The starting design was a 123-residue nanobody modelled against helices of a Clostridium sigma-70 family RNA polymerase sigma factor. All structures and binding changes were computed rather than measured in the lab.

Target sequence: MSSRIKDKKIENIVSMYYADMQNAEAYESKVRYYNENKHRMKRDFTKEIQDIKEIVSEIRFKNKHLEEIINSLAPEEKKYVELKYKCKFSVTQIEDKMYIKDRSYYRIRKKILNHLDSALYLN

Starting nanobody: QVQLQESGGGLVQAGGSLRLSCAASGRPFKLYAIGWFRQAPGKEREFVTAISQLGWSTNYADSVKGRFTISRDNAKNTAYLQMNSLKPEDTAVYYCAGGLLGSSPDSDSYSYWGQGTQVTVSS

Folding the sequences together gives this model.
């Protein structure tokens, strides 16, 4: 696998991780809504909450290994990963938010992609 | 793991309607967002529509908005694609796909794929 193709695959994996976790968070938010409003709505939401918990459990189980890898990153690296793959900011926006310029940006990007390649063991 | 099987394809006149079904077995259907993709001869597979695990979110390709409707019945482990006002350019093999990301248009978001069902729209 070429370095360019491997980097793209890693970026897709991380982007999908954040999308999956956002989906799980949206479901968890609905559980809070049901709990906060159950007395007003005069309904039993037990089945809905159970279904949501099963869905969230599946999402979090699938993503547990990548979550551990991301949580182990250095603070600067973790910030970059969130800005780029979770928030989807442009190079310029990331440079502004991290107070860095092109040279530092691409050095950090390469370091992170190499770290994720090694940790994910993507054969 | 979940197994998916499409049905309901066939030959229909332009302006007509078809309803495709995607039946699941193996794991609870509610765990999976469901996408429909299609591939015409000589073309790349393209996104048609998707629905999240509990049906709260849907996504439609621009080319099918207003004509196609995705739905699901988790009690029957089945998703449906109602196709109305069919056009010859809708002719393709239609694939059902399952994944954990709600209503994603990206085929890489889906881990489980059916074998496809042929839809042919005559002029």
């Amino acid at each position: 696998m070429s370095s360019r193709i491997k980097d793209k695959k890693i970026e897709n994996i991380v982007s999908m991780y954040y999308a999956d976790m956002q989906n799980a968070e949206a479901y968890e938010s609905k559980v809070r809504y049901y709990n906060e409003n159950k007395h007003r709505m005069k309904r039993d939401f037990t089945k809905e909450i159970q279904d949501i918990k099963e869905i969230v459990s599946e999402i979090r189980f699938k993503n547990k290994h990548l979550e551990e890898i991301i949580n182990s990153l250095a603070p600067e690296e973790k910030k970059y990963v969130e800005l780029k793959y979770k928030c989807k900011f442009s190079v310029t926006q990331i440079e502004d938010k991290m107070y860095i310029k092109d040279r530092s940006y691409y050095r950090i990007r390469k370091k992170i992609l190499n770290h994720l390649d090694s940790a994910l063991y993507l054969n | 793991q979940v197994q998916l099987q499409e049905s309901g394809g066939g030959l229909v006149q332009a302006g007509g309607s078809l309803r495709l079904s995607c039946a699941a077995s193996g794991r609870p259907f509610k765990l999976y967002a469901i996408g429909w993709f299609r591939q015409a001869p000589g073309k790349e597979r393209e996104f048609v529509t998707a629905i999240s695990q509990l049906g709260w979110s849907t996504n439609y390709a621009d080319s099918v908005k207003g004509r196609f409707t995705i739905s699901r019945d988790n009690a029957k482990n089945t998703a449906y694609l109602q196709m109305n006002s069919l056009k010859p350019e809708d002719t393709a093999v239609y694939y059902c796909a399952g994944g954990l990301l709600g209503s994603s248009p990206d085929s890489d978001s889906y881990s489980y794929w059916g074998q496809g069902t042929q839809v042919t729209v005559s002029s």

Residues are numbered sequentially along each chain, not by an antibody scheme. The nanobody's CDR1 lay against the target's acidic Asp51, Glu54 and Glu58, and CDR2 covered target Tyr27, Lys30, Ile52 and Ile55. CDR3 reached from target Met16 to Lys62. Each variant was made from, and compared with, the best design so far, called the parent sequence.

## Variant 1

Leu31Phe + Leu54Pro replaced a CDR1 leucine resting on target Glu54 and Ile55 and a CDR2 leucine resting on target Tyr27 and Ile55. Predicted binding weakened sharply relative to the parent sequence. No reliable pose emerged. Proline may have distorted CDR2, although the mutations were not separated.

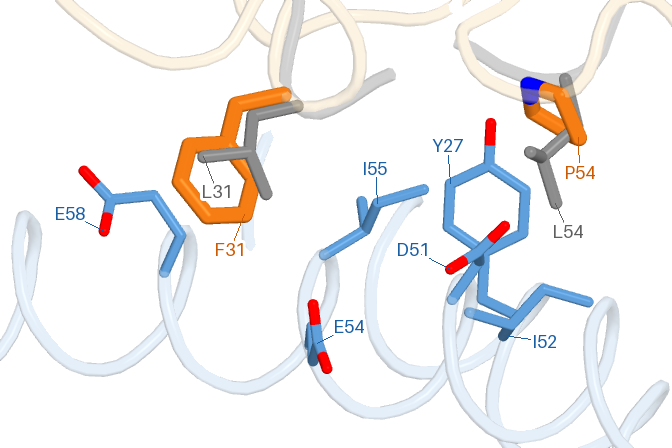
Leu31Phe + Leu54Pro near target Tyr27, Glu54 and Ile55, with old side chains gray, new ones orange and target residues blue. In every panel, a dashed line is a polar contact in that particular model; some don't hold up in repeat predictions, and the text doesn't count them.

## Variant 2

Leu31Gln alone altered the CDR1 contact with target Glu54 and Ile55. Benchmarked against the parent sequence, it ranked far lower for predicted binding. The model could not place it confidently, suggesting that a polar amide was a poor cover for nonpolar Ile55.

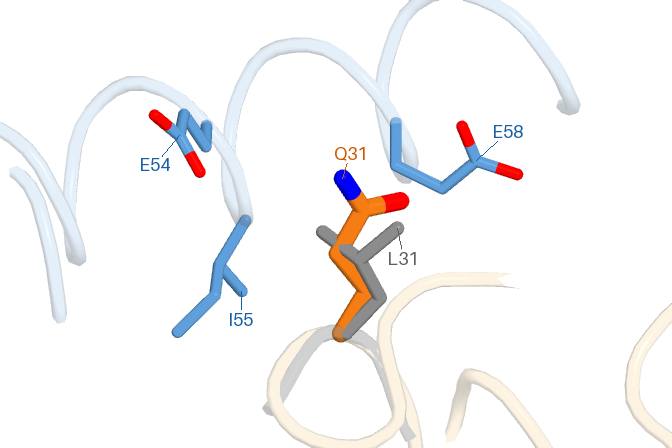
Leu31Gln, overlaid on the parent pose, near target Glu54, Ile55 and Glu58.

## Variant 3

Arg27Glu + Leu100Tyr changed CDR1's salt bridge partner for target Glu58 and a CDR3 leucine lying against target Glu58, Ile59 and Lys62. The model suggested much lower affinity than before. The pose was uncertain; repulsion from Glu58 or crowding by tyrosine could have been responsible.

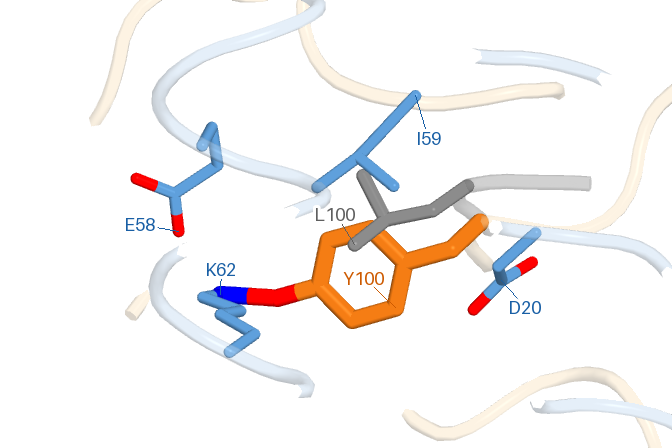
Leu100Tyr near target Asp20, Glu58, Ile59 and Lys62.

## Variant 4

Lys30Asn + Leu100Asp replaced the same CDR3 leucine and a CDR1 lysine that formed salt bridges with target Asp51 and Glu54, close to target Lys47. The predicted interaction became far weaker, with no dependable pose. Losing the positive charge or placing a carboxylate against Ile59 may each have been costly.

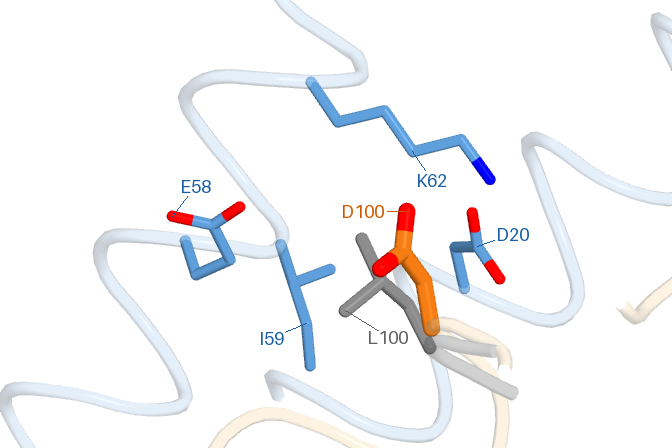
Leu100Asp, overlaid on the parent pose, near target Glu58, Ile59 and Lys62.

## Variant 5

Leu31Phe + Gly102Asp changed the leucine on target Glu54 and Ile55 and a CDR3 glycine that grazed target Asn23. As a result, predicted affinity decreased. Phe31 kept the leucine's contacts and added target Glu58, which binder Leu100 lost, while Asp102 remained peripheral and CDR2 gained packing. These contacts did not explain the decline, but the retained pose pointed to Pro54 as a contributor in variant 1.

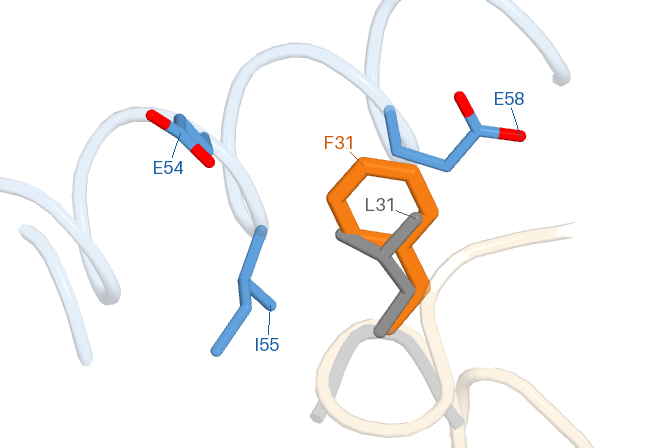
Leu31Phe near target Glu54, Ile55 and Glu58.

## Variant 6

Leu31Asp put an acid in place of the leucine touching target Glu54 and Ile55. Computed binding weakened greatly, and no convincing pose was found. As with glutamine, hydrophobic cover for Ile55 was probably lost, here with added repulsion from nearby glutamates.

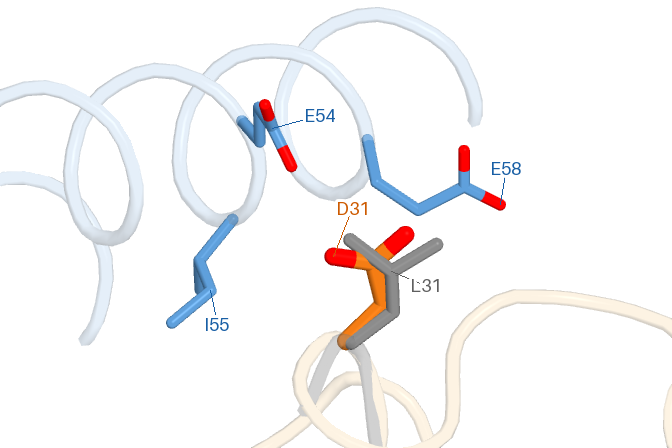
Leu31Asp, overlaid on the parent pose, near target Glu54, Ile55 and Glu58.

## Variant 7

Leu100Glu + Ser109Ala altered CDR3 where it met target Glu58, Ile59 and Lys62 and, through the serine, Met16. This variant ranked far below the parent sequence for predicted binding. Its placement was unreliable. Position 100 plausibly needed a compact hydrophobic side chain, though it was never mutated alone.

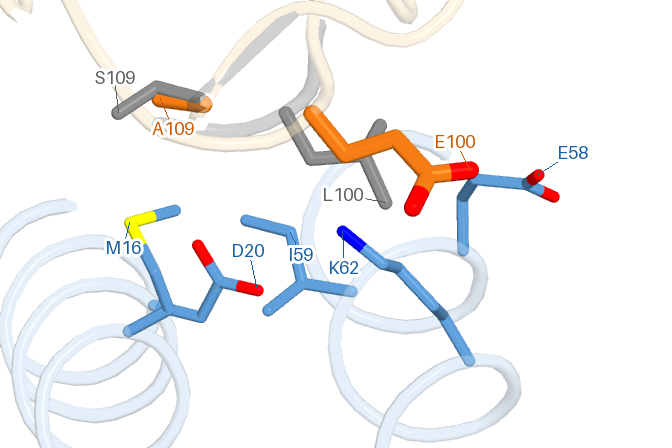
Leu100Glu + Ser109Ala, overlaid on the parent pose, near target Met16, Glu58, Ile59 and Lys62.

## Variant 8

In CDR3, Leu101Gln + Asp108Leu replaced a leucine on target Met16 and Ala19 and an aspartate that brushed target Asn12. The model indicated higher affinity, and this became the parent sequence. Gln101 touched Ala19 and hydrogen-bonded to target Asp20, while Leu108 lightly contacted Asn12 and Met16. Binder Tyr32 gained a hydrogen bond to target Glu58. Either the new polar contacts or removal of an acid near an acidic surface could have helped.

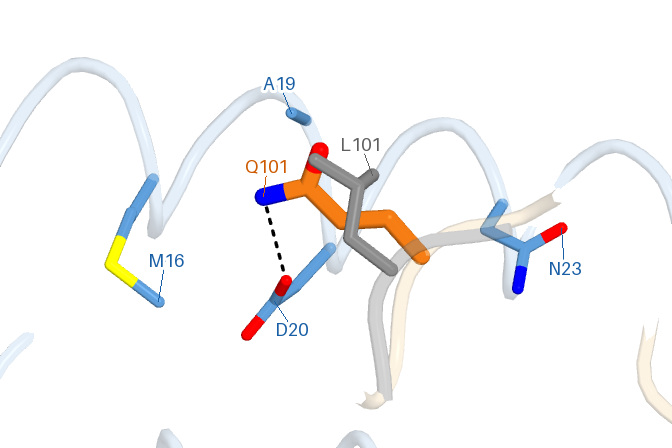
Leu101Gln near target Met16, Ala19, Asp20 and Asn23.

## Variant 9

In CDR2, Leu54Trp + Trp56Val exchanged a leucine now on target Asp51 and Ile55 and a tryptophan on target Tyr27, Lys30 and Ile52. The modelled interaction was far weaker, without a trustworthy pose. Moving the bulk may have crowded one site while leaving the other underfilled.

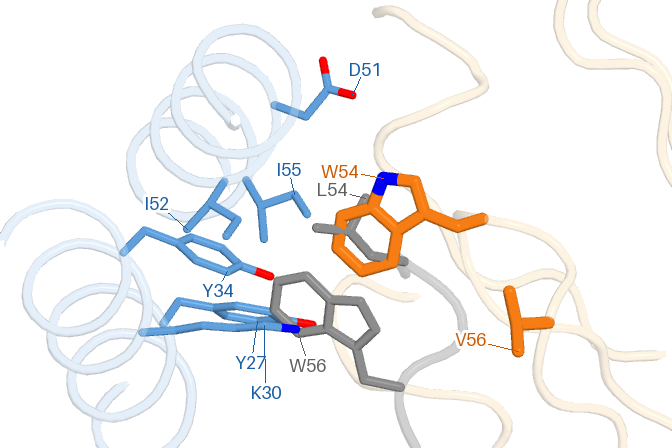
Leu54Trp + Trp56Val near target Tyr27, Lys30, Asp51, Ile52 and Ile55.

## Variant 10

Ser109Leu enlarged a CDR3 residue that by now only skimmed target Met16. Predicted affinity increased, and the mutation was carried forward. Leu109 packed against target Met16 and Ala19, probably burying nonpolar surface that serine could not cover. Binder Gln53 and the Gln101 backbone gained hydrogen bonds to target Asn23. Gln101 now bonded to Asp20 through the backbone instead, and the Tyr32 bond disappeared.

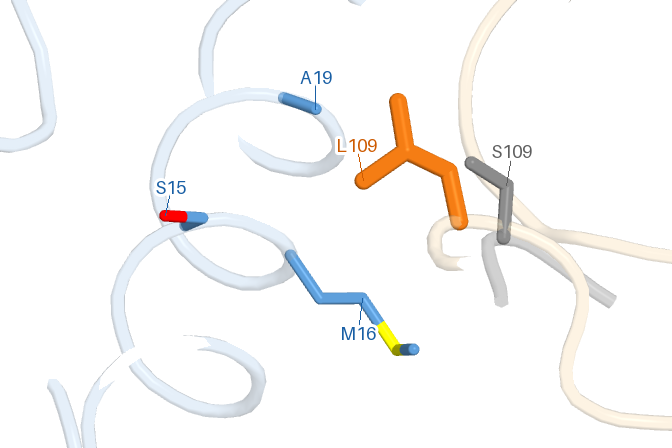
Ser109Leu near target Ser15, Met16 and Ala19.

## Variant 11

Gly102Ala + Ser103Gly changed the glycine grazing target Asn23 and a neighboring serine with no consistent target contact. Predicted binding improved, making this the parent sequence. Neither residue gained contacts, but binder Leu100 reached target Asp20, and Leu109 shifted from target Ala19 to Ser15. The benefit may have come indirectly, through the shape of CDR3.

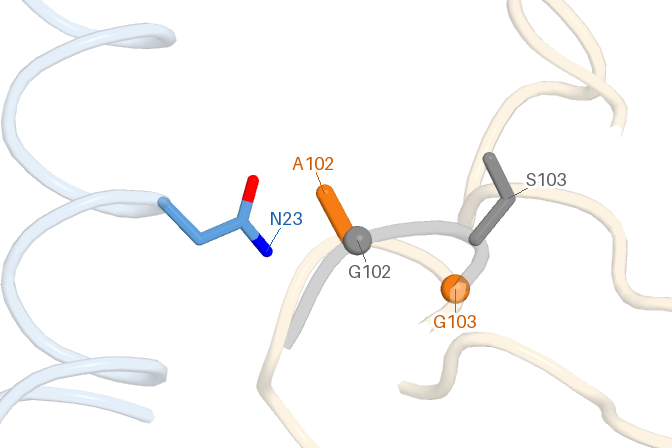
Gly102Ala + Ser103Gly near target Asn23.

## Variant 12

Gln101Tyr + Leu109Tyr replaced the CDR3 residues resting on target Ala19 and on target Ser15 and Met16, respectively. The variant ranked below the parent sequence for predicted binding. Tyr109 touched Met16 and Ala19 and hydrogen-bonded to target Lys88. Tyr101 packed against target Asn23, but the hydrogen bonds to Asn23 from position 101 and binder Gln53 were lost, perhaps because the rings displaced the loop.

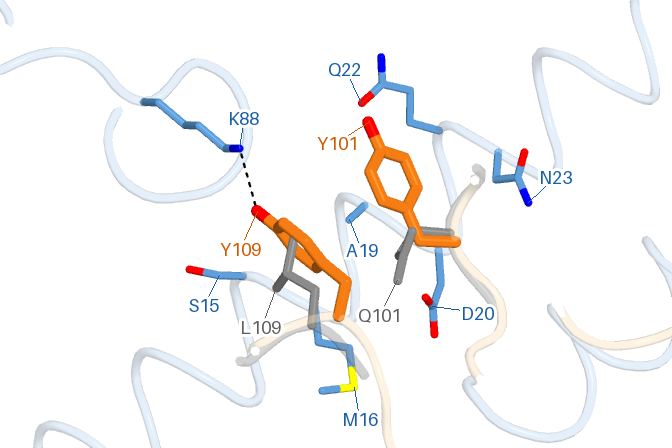
Gln101Tyr + Leu109Tyr near target Met16, Ala19, Asn23 and Lys88.

## Variant 13

Arg27Thr + Ser111Phe replaced the arginine paired with target Glu58 and a CDR3 serine at the edge of target Met16. The model put affinity lower than before. Neither new residue held a target contact. Binder Tyr32 hydrogen-bonded to Glu58 again, but this apparently did not offset the missing salt bridge.

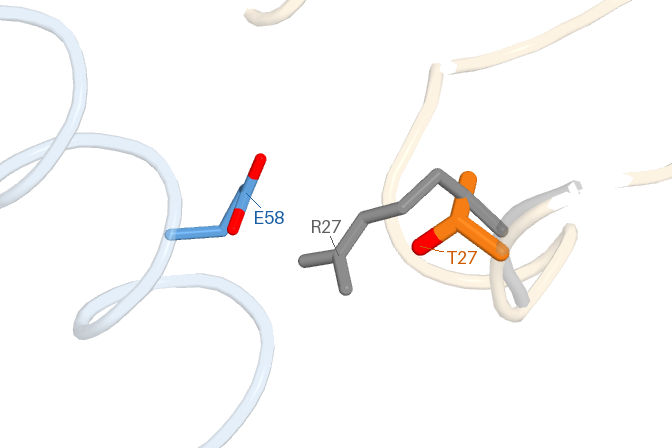
Arg27Thr near target Glu58.

## Variant 14

Gln53Ile + Ala102Gln changed a CDR2 glutamine that hydrogen-bonded to target Asn23 and Tyr27 and touched Ile55, along with the alanine beside Asn23. The predicted interaction was much weaker, and the pose unresolved. Isoleucine's side chain could not supply those hydrogen bonds, and Gln102 may have crowded the loop.

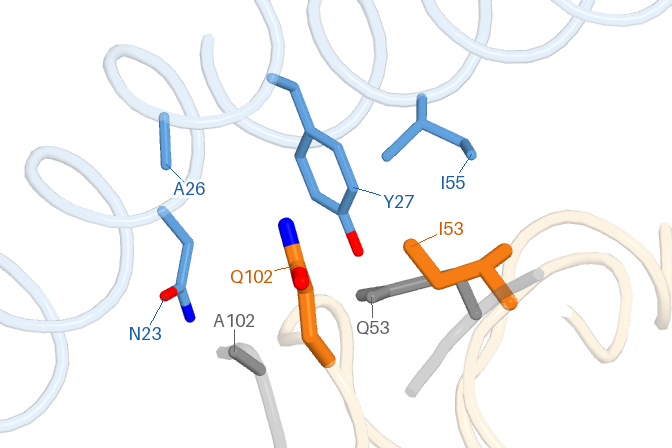
Gln53Ile + Ala102Gln near target Asn23, Tyr27 and Ile55.

## Variant 15

Trp56His shrank the CDR2 ring lying against target Tyr27, Lys30, Tyr34 and Ile52. Predicted affinity fell steeply, and no credible pose remained. Histidine was probably too small and polar for this largely hydrophobic patch.

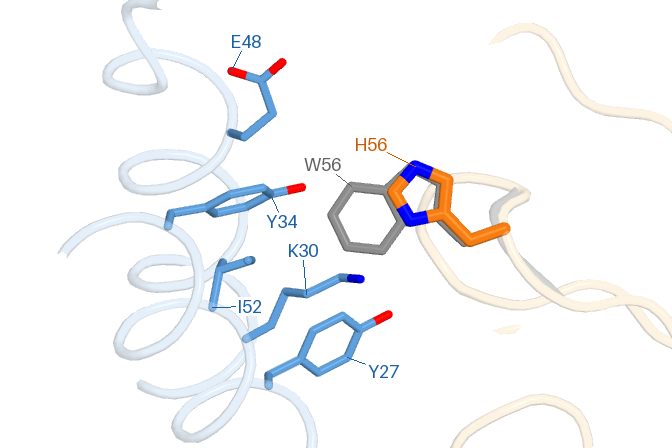
Trp56His, overlaid on the parent pose, near target Tyr27, Lys30, Tyr34 and Ile52.

## Variant 16

Trp56Phe placed a different ring at the same patch. Predicted binding was essentially unchanged, and the parent sequence was kept. Phe56 retained packing only against target Lys30. Together with the histidine result, this suggested that a hydrophobic ring mattered more than tryptophan's full reach.

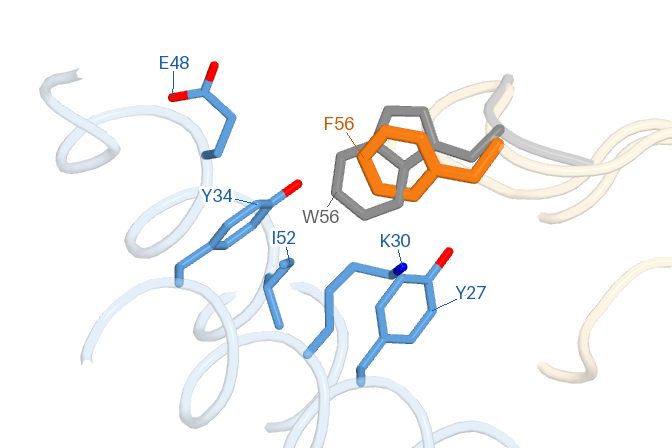
Trp56Phe near target Tyr27, Lys30, Tyr34 and Ile52.

## Variant 17

Ala102Ser + Leu109Pro altered the alanine beside target Asn23 and the leucine on target Ser15 and Met16. The variant ranked far lower for predicted binding. Pro109 touched only Met16, and Ser102 made no stable contact. Hydrogen bonds from binder Gln53 to Asn23 and from the Gln101 backbone to target Asp20 and Asn23 vanished, possibly because proline reshaped CDR3.

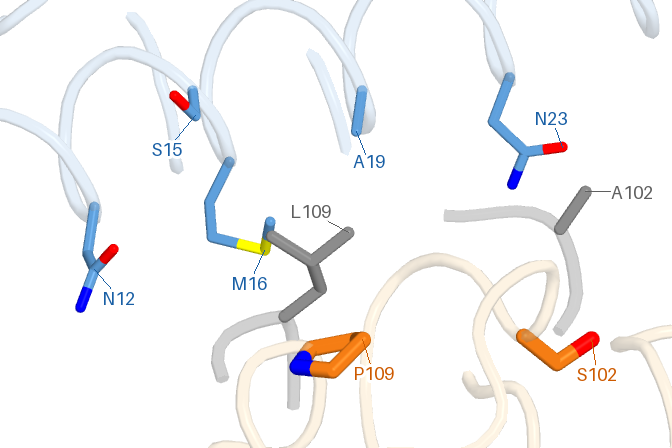
Ala102Ser + Leu109Pro near target Ser15, Met16 and Asn23.

## Best design and target preferences

Variant 11 was best overall, carrying Leu101Gln + Gly102Ala + Ser103Gly + Asp108Leu + Ser109Leu, all in CDR3. Its predicted binding far exceeded that of the starting design, and its interface was modelled confidently.

Final nanobody: QVQLQESGGGLVQAGGSLRLSCAASGRPFKLYAIGWFRQAPGKEREFVTAISQLGWSTNYADSVKGRFTISRDNAKNTAYLQMNSLKPEDTAVYYCAGGLQAGSPDSLLYSYWGQGTQVTVSS

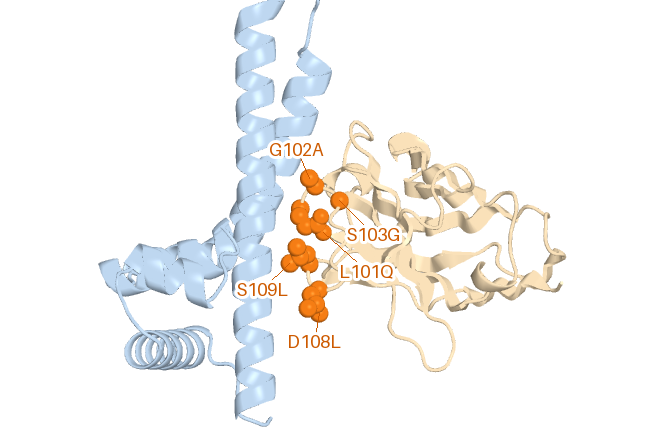
The final complex, with the target pale blue, the nanobody pale orange and side chains that differ from the start as orange spheres.

The predictions favored positive charge at binder positions 27 and 30, facing target Asp51, Glu54 and Glu58. They favored leucines at 31 and 54 over target Ile55 and at 100 against Ile59, with tryptophan or phenylalanine at 56. Binder Gln53 and the CDR3 backbone supplied hydrogen bonds around target Asp20, Asn23 and Tyr27. The best CDR3 combined Gln101, small residues at 102 and 103, Leu108, and Leu109 against target Met16.

The predictions disfavored polar or acidic residues at 31 and histidine at 56. On the less certain evidence of paired mutations, they also argued against acids at 27 or 100, prolines at 54 or 109, and bulky rings in place of the contacting leucines.